Our target was a DUF1311 domain-containing protein from Euryhalocaulis, represented by this sequence: MIEILALVLLIGGESQSGYDTLKTPSGADRTALADCLSAAREEGDAWQSCAGVVSDPCMDKPEGYTTVGMVACQARETALWDGYLNAWYRDARAALPGKTADDLRDVQRYWIEYRDAKCALPYAVFEGGTMAQPVAAGCMLEETASRALDLAGIVEMAGGDVEF

Our starting binder was a nanobody of 114 residues: QVQLVESGGGLVQVGGSLRLSCVVSGSDKAIILMGWYRQAPGKRREMVADILPHGETEYAGSVKGRFTISRDNAKKTSYLQMNNVKPEDTGVYYCRLIMRSVYWGQGTQVTVSS

Modelled complex:
């Protein structure tokens, strides 16, 4: 019902195909995030600590180290969290009574507006998009991961199972 | 926990030089942006310089050509080389970094005397 748009970042100095490749998560990336979350659950650690598990190594590579590369690397992991967010949103709605499911939909729409407004603020703060771009991409990653995990918590409170 | 340790502040004569350092510890997360800000008494905190991991920089107009920011990514350290200092450079200098959140140091006083 609610569609969460993938982070769309404009780039000026890289080929479009190079950027598209770097921002696209692989099966190994999905496994790395799932394994981090599984280990955090088993050890009783905060699941939020897994934010960065894909993007940080990506940004350490030469192609990810540039301004455009840092944006792509963070978008790469954000896409994985967006997948979890949408799946857990659907699970939470399915597990909740109809009025409560409608309230959750409304909260999700407010959150999207909040996220977009919050993560646009770096462009006002950093007058020139160069510094703002990787900061805004980091904001999107953090917000998407945090919201996905909030939704996982709602699934659990409603008696459902959270799968990675 | 992320900790920022600032050093190098103090008294410097007009036209002199001073080097500030900020060492980051307590996290292995990538540092997206490192920078220095300053605040004179009764004024807003203002940007002095920012630097990205690959070395791209941005400076306040009032310090361009006199101050140089650099970073050592392996040591998680930023440096602010302040040359040809002026009385208007007096203030508390704050290290600031952005991982996915913003972190500030406690500030180090720089006093430019004639």
């Amino acid at each position: 019902m609610i569609e969460i748009l993938a982070l769309v970042l404009l780039i000026g100095g890289e080929s479009q195909s190079g950027y598209d490749t770097l921002k696209t998560p692989s099966g190994a990336d999905r496994t790395a995030l799932a394994d981090c979350l599984s280990a955090a659950r088993e050890e009783g650690d905060a699941w939020q600590s897994c934010a960065g598990v894909v993007s940080d190594p990506c940004m350490d590579k030469p192609e990810g180290y540039t301004t455009v590369g840092m944006v792509a690397c963070q978008a790469r992991e954000t896409a994985l969290w967006d997948g979890y967010l949408n799946a857990w949103y659907r699970d939470a709605r399915a597990a909740l009574p109809g009025k409560t499911a409608d309230d959750l939909r409304d909260v999700q729409r407010y959150w999207i507006e909040y996220r977009d407004a919050k993560c646009a603020l770096p462009y006002a703060v950093f007058e020139g998009g160069t510094m703002a771009q990787p900061v805004a991409a980091g904001c999107m990653l953090e917000e998407t991961a945090s919201r996905a995990l909030d939704l996982a918590g709602i699934v659990e409170m409603a008696g459902g199972d959270v799968e990675f | 926990q992320v900790q920022l340790v600032e050093s190098g502040g103090g008294l410097v004569q007009v036209g002199g030089s001073l080097r500030l350092s900020c060492v980051v510890s307590g996290s292995d997360k990538a540092i997206i942006l490192m920078g220095w800000y300053r605040q004179a008494p009764g004024k807003r905190r203002e940007m002095v310089a920012d630097i990205l991991p690959h070395g791209e920089t941005e400076y306040a107009g009032s310090v361009k050509g006199r101050f140089t920011i650099s970073r050592d990514n392996a040591k998680k350290t930023s440096y602010l080389q302040m040359n040809n200092v002026k009385p208007e450079d007096t203030g508390v200098y704050y290290c600031r970094l952005i991982m996915r959140s913003v972190y500030w140091g406690q500030g180090t006083q720089v006093t430019v005397s004639s």

The site was mostly helical. The target offered a hydrophobic surface, including Met70, Phe126, Met131, Pro134 and Val135, along with a loop carrying Tyr65 and Thr66, and two acidic residues, Asp56 and Glu142. All three of the nanobody's CDR loops touched the site. Numbering runs sequentially along each chain, without an antibody scheme.

Every structure and outcome here was computed, and none was measured. Each round began from the working design, meaning the best one so far.

We began with L33I, D50K and I98Y, one substitution in each CDR, and predicted affinity decreased. The binder's Leu33, Asp50 and Ile98 had rested against the target's Phe126, Met131 and Val135, respectively. The variant could not be placed reliably, so we could not tell whether the altered branching, the reversed charge or the bulky ring was responsible.

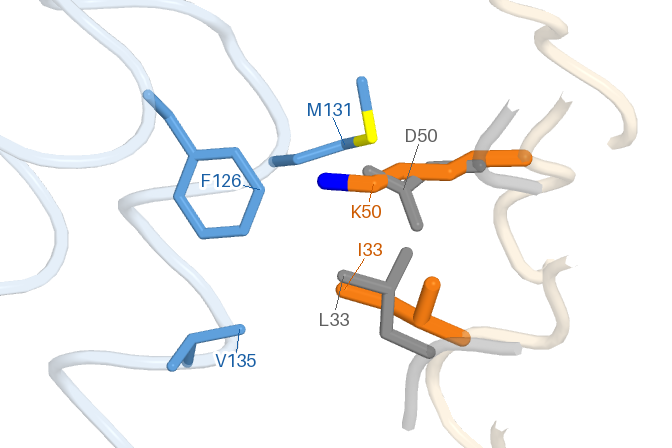
L33I and D50K, with old side chains in gray, new ones in orange, and the target's Phe126, Met131 and Val135 in blue. Here and below, any dashes link polar atoms that lie close in one sampled model; some don't hold up in repeat predictions, and the text doesn't count them.

Next came I32L in CDR1 and L52K in CDR2, which lowered predicted affinity. Binder Ile32 had packed against target Met70 and Pro134, and binder Leu52 against target Met131. No dependable pose emerged, but putting lysine's charge among such nonpolar neighbours was a plausible cost.

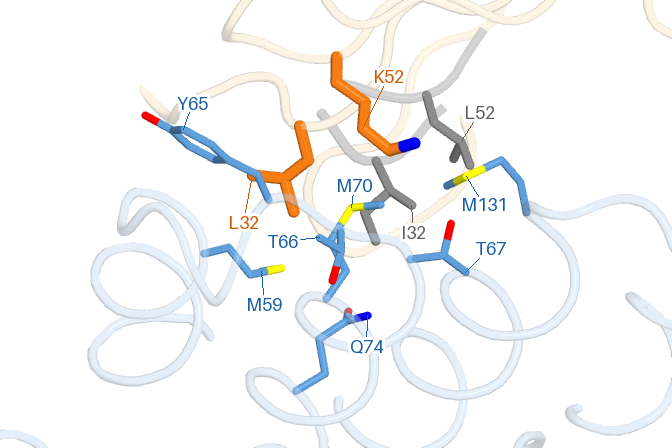
I32L and L52K near the target's Met59, Thr67, Met70 and Met131.

The third round combined I32L, E58D and I98P. Predicted affinity fell. In CDR2, Glu58 had only grazed target Met131, while binder Ile32 and Ile98 had both supplied hydrophobic packing. Proline might have distorted the CDR3 backbone, although the variant's position was too uncertain to show it.

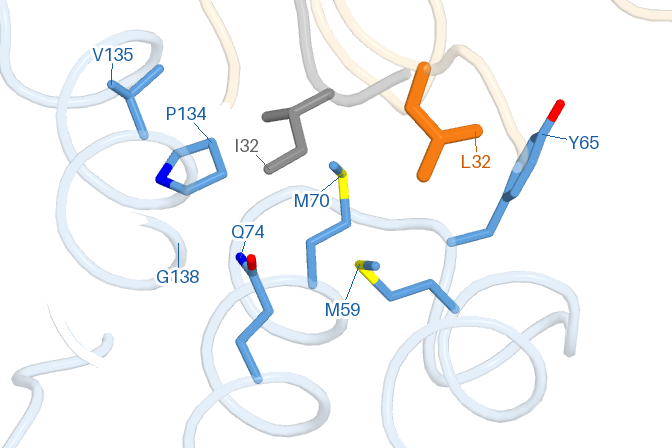
I32L, laid onto the earlier design's pose, beside the target's Met70, Pro134 and Val135.

With A30D, E56K and R100K, predicted affinity decreased. Binder Ala30 had sat against target Asp56, where an added acid could be repelled, and binder Glu56 had hydrogen-bonded to target Thr130. In CDR3, Arg100 had formed salt bridges with target Asp56 and Glu142 and a hydrogen bond to the target's Ala51 backbone, a network lysine would struggle to reproduce. Without a trustworthy pose, these remained suspicions.

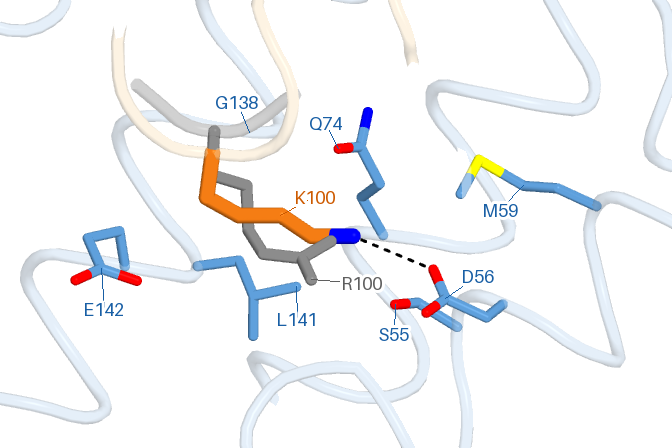
R100K beside the target's Asp56, Leu141 and Glu142.

Then came L52I alone, in CDR2, and predicted affinity increased. Leucine had packed against target Met131; isoleucine kept that contact and also reached target Thr66, Thr67 and Met70. Binder Ile32 gained target Met59 and Val135, although binder Asp50 lost target Met131 and binder Pro53 let go of target Tyr65. Branching closer to the backbone apparently fitted this surface better, and L52I entered the working design.

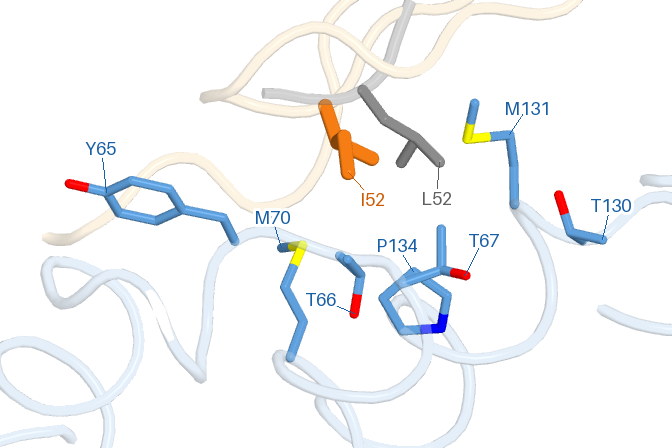
L52I among the target's Thr66, Thr67, Met70 and Met131.

Next door, P53N reduced predicted affinity. The binder's proline had lain against target Met70, and the asparagine variant had no reliable placement. Proline offers both a nonpolar ring and a constrained backbone, so the substitution may have cost packing, the shape of CDR2, or both.

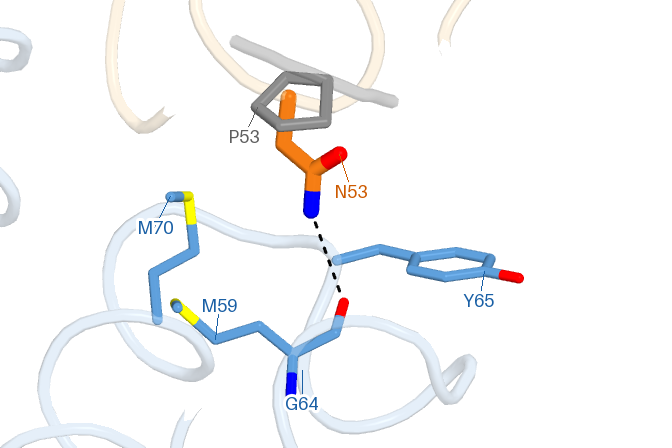
P53N near the target's Tyr65 and Met70.

Round seven brought I32M, H54N and E56R, and predicted affinity rose. The binder's flexible Met32 retained target Met59, Met70 and Pro134 but gave up Val135. Binder position 54 still lay against target Tyr65, and binder position 56 made only glancing contacts before and after. Elsewhere, binder Lys29 gained a salt bridge with target Asp56 and binder Ala30 reached target Met59, while contacts with target Phe126 and Thr66 were lost. Better seating of CDR1 might explain the gain, but no substitution was isolated. All three were carried forward.

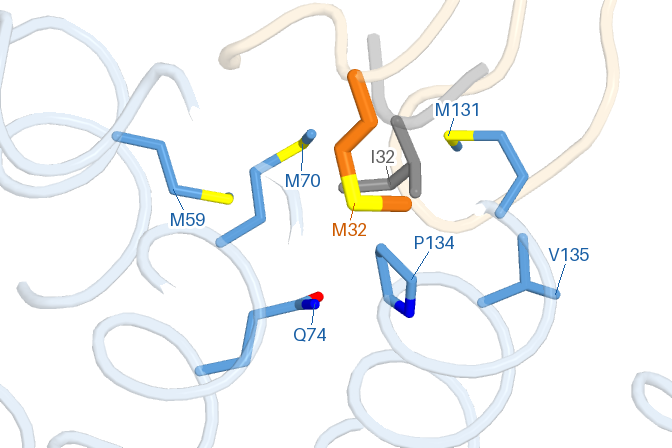
I32M among the target's Met59, Met70 and Pro134.

Within CDR1, A30N and M32Y together produced a large decrease in predicted affinity. Binder Ala30 had nestled against target Asp56 and Met59, with its backbone hydrogen-bonded to that aspartate, and binder Met32 had occupied the adjoining hydrophobic patch. A larger polar side chain and a rigid ring may have crowded this close approach, though no credible pose was available to check.

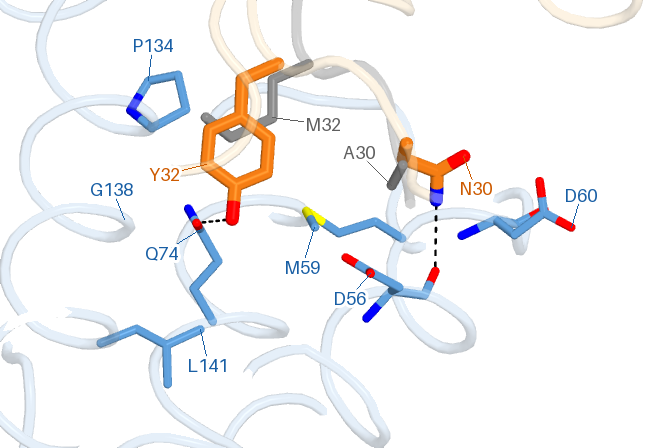
A30N and M32Y near the target's Asp56, Met59 and Pro134.

The next pair was L33F in CDR1 and R96K in CDR3. Predicted affinity dropped sharply. Binder Leu33 had been packing against target Met131, while binder Arg96 only brushed target Phe126. Phenylalanine may have been too bulky here, but the new complex was uncertain and the lysine could also have contributed.

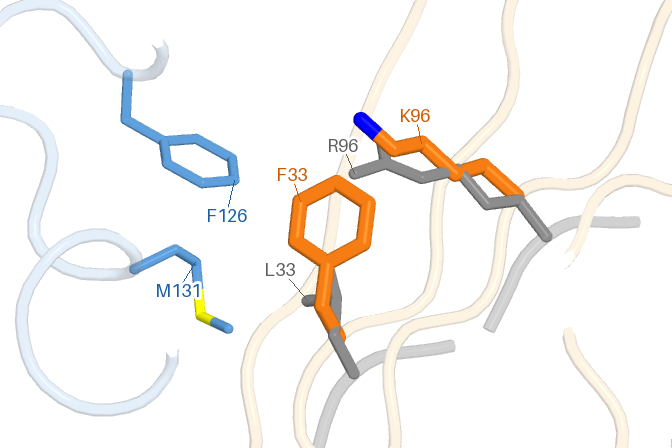
L33F and R96K beside the target's Phe126 and Met131.

Round ten paired L33I with T57A in CDR2, giving an increase in predicted affinity. Binder Ile33 touched both target Phe126 and Met131, where leucine had reached only the methionine. Binder Ala57 just grazed that methionine, whereas threonine had made no steady contact. The binder's Asp50 and Glu58 also settled against target Met131, and its Ile52 regained target Thr66. Closer packing seemed the likely benefit, and both substitutions stayed. Notice that L33I had also appeared in the first round: a losing combination had told us little about its individual members.

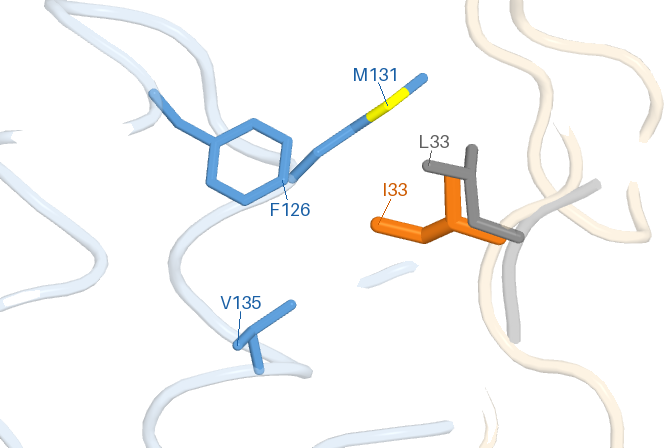
L33I beside the target's Phe126, Met131 and Val135.

After D28N in CDR1 and N54H in CDR2, predicted affinity was far lower. Binder Asn54 had packed against target Tyr65 and Thr66 and shared a backbone-to-backbone hydrogen bond with the tyrosine. Histidine kept only the tyrosine packing. Binder position 28 lost its faint contact with target Asp60, and binder Pro53 and Ile98 lost target Tyr65 and Val135, respectively. A looser fit along the target's loop was one reasonable reading.

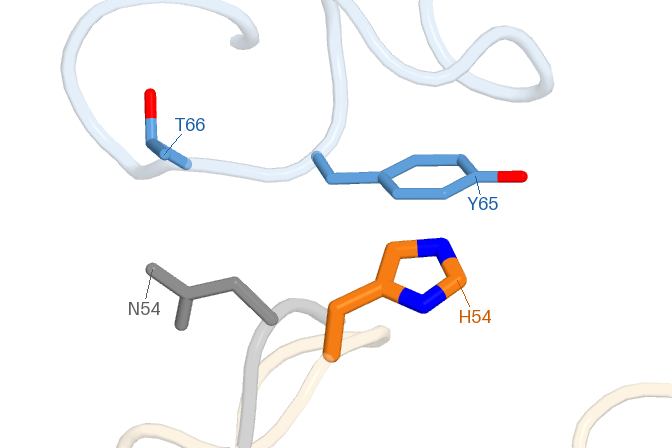
N54H next to the target's Tyr65 and Thr66.

Staying in CDR2, N54T with R56K decreased predicted affinity. Binder Thr54 preserved the packing against target Tyr65 and Thr66 but lacked the backbone hydrogen bond. Binder Arg56 had by now been hydrogen-bonding to target Thr130, which the shorter lysine scarcely reached. Either missing bond could have mattered.

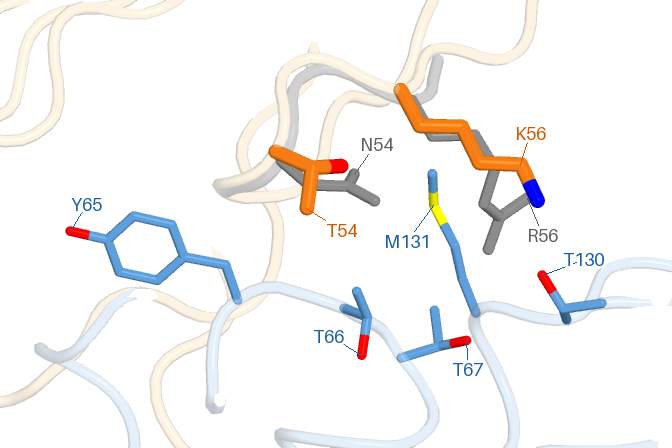
N54T and R56K near the target's Tyr65, Thr66 and Thr130.

K29R and N54D left predicted affinity about the same. Binder Asp54 kept asparagine's contacts, including the backbone bond to target Tyr65. In CDR1, Lys29 had at this stage only packed against target Asp56; arginine added a salt bridge there and a hydrogen bond to the target's Ser49 backbone. However, binder Arg100 lost its own bridge to that aspartate, and some packing on target Met59 and Thr66 disappeared. Gains and losses perhaps cancelled, and the working design was unchanged.

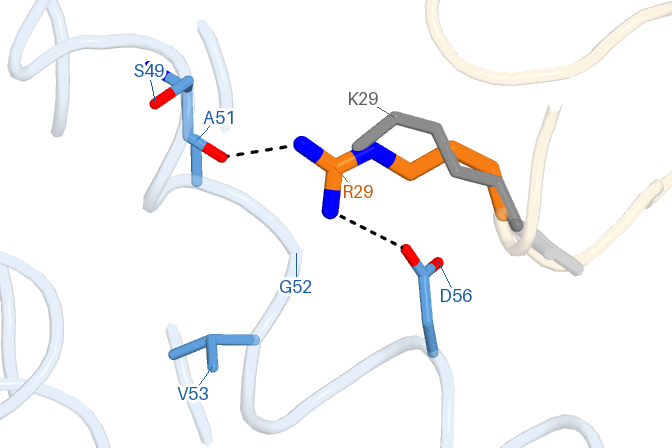
K29R near the target's Ser49 and Asp56.

Round fourteen put two tryptophans into CDR2, D50W and E58W, and predicted affinity fell steeply. Both rings touched target Met131, as the acids had. Meanwhile, the binder's Ile33 lost target Phe126, its Ile52 lost target Thr66, and its Arg56 lost the hydrogen bond to target Thr130. The extra bulk seemed to displace neighbours without finding new partners.

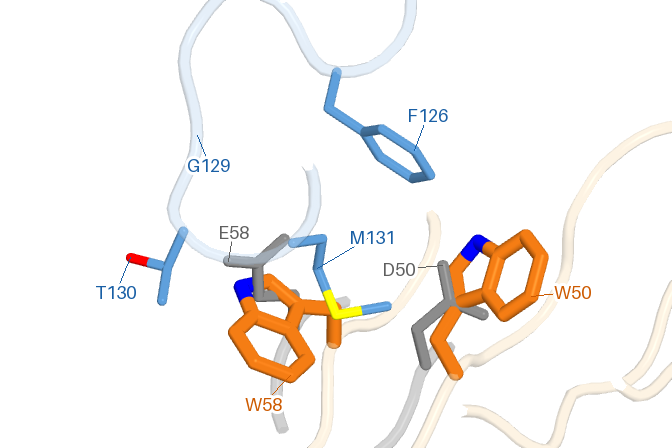
D50W and E58W beside the target's Phe126, Thr130 and Met131.

K29H in CDR1 and M99A in CDR3 raised predicted affinity. Binder His29 kept lysine's packing against target Asp56 and added a hydrogen bond to it, while binder Arg100 lost its salt bridge there. Histidine's ring can donate a hydrogen bond to a carboxylate, which may have helped. Binder position 99 had no steady target contact in either form, so the contacts could not explain any part it played. Both substitutions joined the working design.

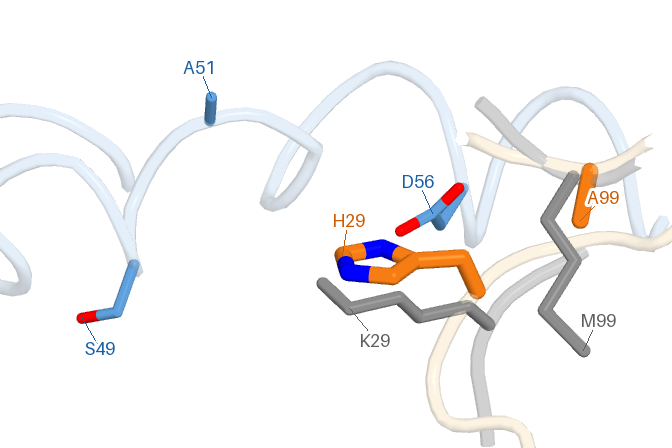
K29H and M99A, with the target's Ser49, Ala51 and Asp56.

Back in CDR2, D50S and E58F brought a large decrease in predicted affinity. Both of the binder's acidic side chains had rested against target Met131. The variant removed two charges, shrinking one side chain and enlarging the other, and its pose was too uncertain to reveal the cause.

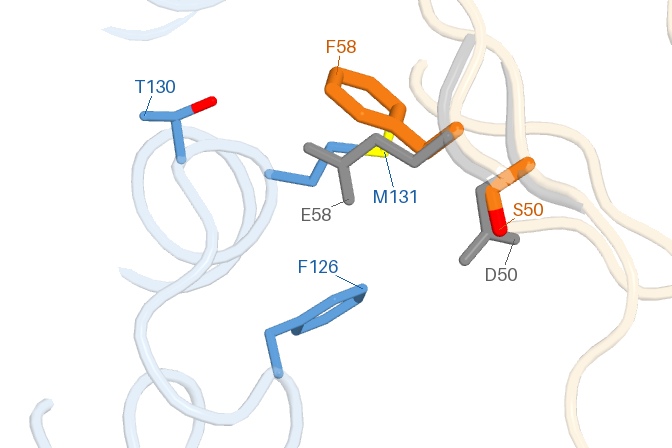
D50S and E58F, laid onto the earlier design's pose, near the target's Phe126, Thr130 and Met131.

With E58F on its own, predicted affinity also decreased greatly. Phenylalanine packed against target Met131 as glutamate had, but binder Ile33 lost target Phe126, just as with the tryptophans. This substitution was therefore sufficient to do harm, perhaps because a ring here disturbed the neighbouring fit.

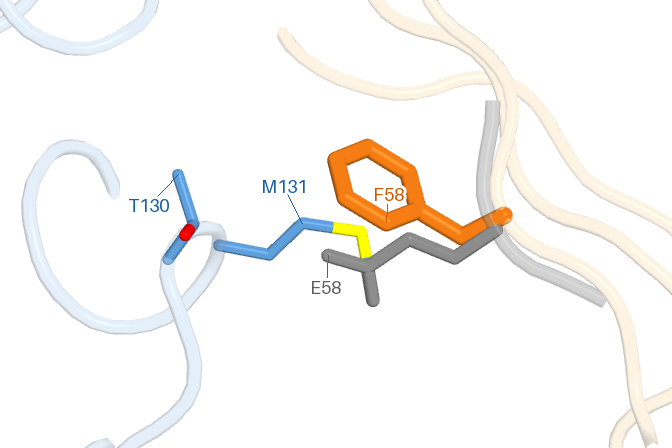
E58F beside the target's Thr130 and Met131.

The best design overall was the one from round fifteen, carrying K29H, I32M, L33I, L52I, H54N, E56R, T57A and M99A. Its predicted affinity was far above the starting design's, and its interface was modelled with confidence.

Here is its sequence: QVQLVESGGGLVQVGGSLRLSCVVSGSDHAIMIMGWYRQAPGKRREMVADIIPNGRAEYAGSVKGRFTISRDNAKKTSYLQMNNVKPEDTGVYYCRLIARSVYWGQGTQVTVSS

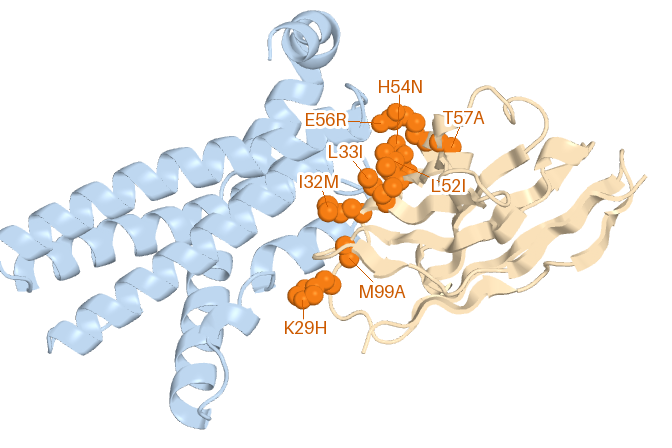
The whole final complex, with the target in pale blue, the binder in pale orange, and side chains that differ from the start as orange spheres.

So what did this target want from a binder? The predictions favored medium-sized hydrophobic side chains at the centre: binder Met32 against target Met59, Met70 and Pro134, binder Ile33 and Ile98 around target Phe126, and binder Ile52 and Pro53 against target Met70. Single substitutions gave the clearest support to that last pair.

Around this centre, they favored polar partners: binder His29 for target Asp56, with a small Ala30 alongside it; asparagine, or perhaps aspartate, at binder position 54 to preserve the backbone bond with target Tyr65; binder Arg56 for target Thr130; and binder Arg100 for target Glu142 and the Ala51 backbone.

The predictions argued against an aromatic ring at binder position 58 and against exchanging Pro53 for asparagine. More tentatively, since those substitutions came in groups, they disfavored aromatics at binder positions 32, 33, 50 and 98, and lysine at 50, 52, 56, 96 and 100. On this surface, predicted affinity appeared to reward a well-fitted shape more than added hydrophobic bulk.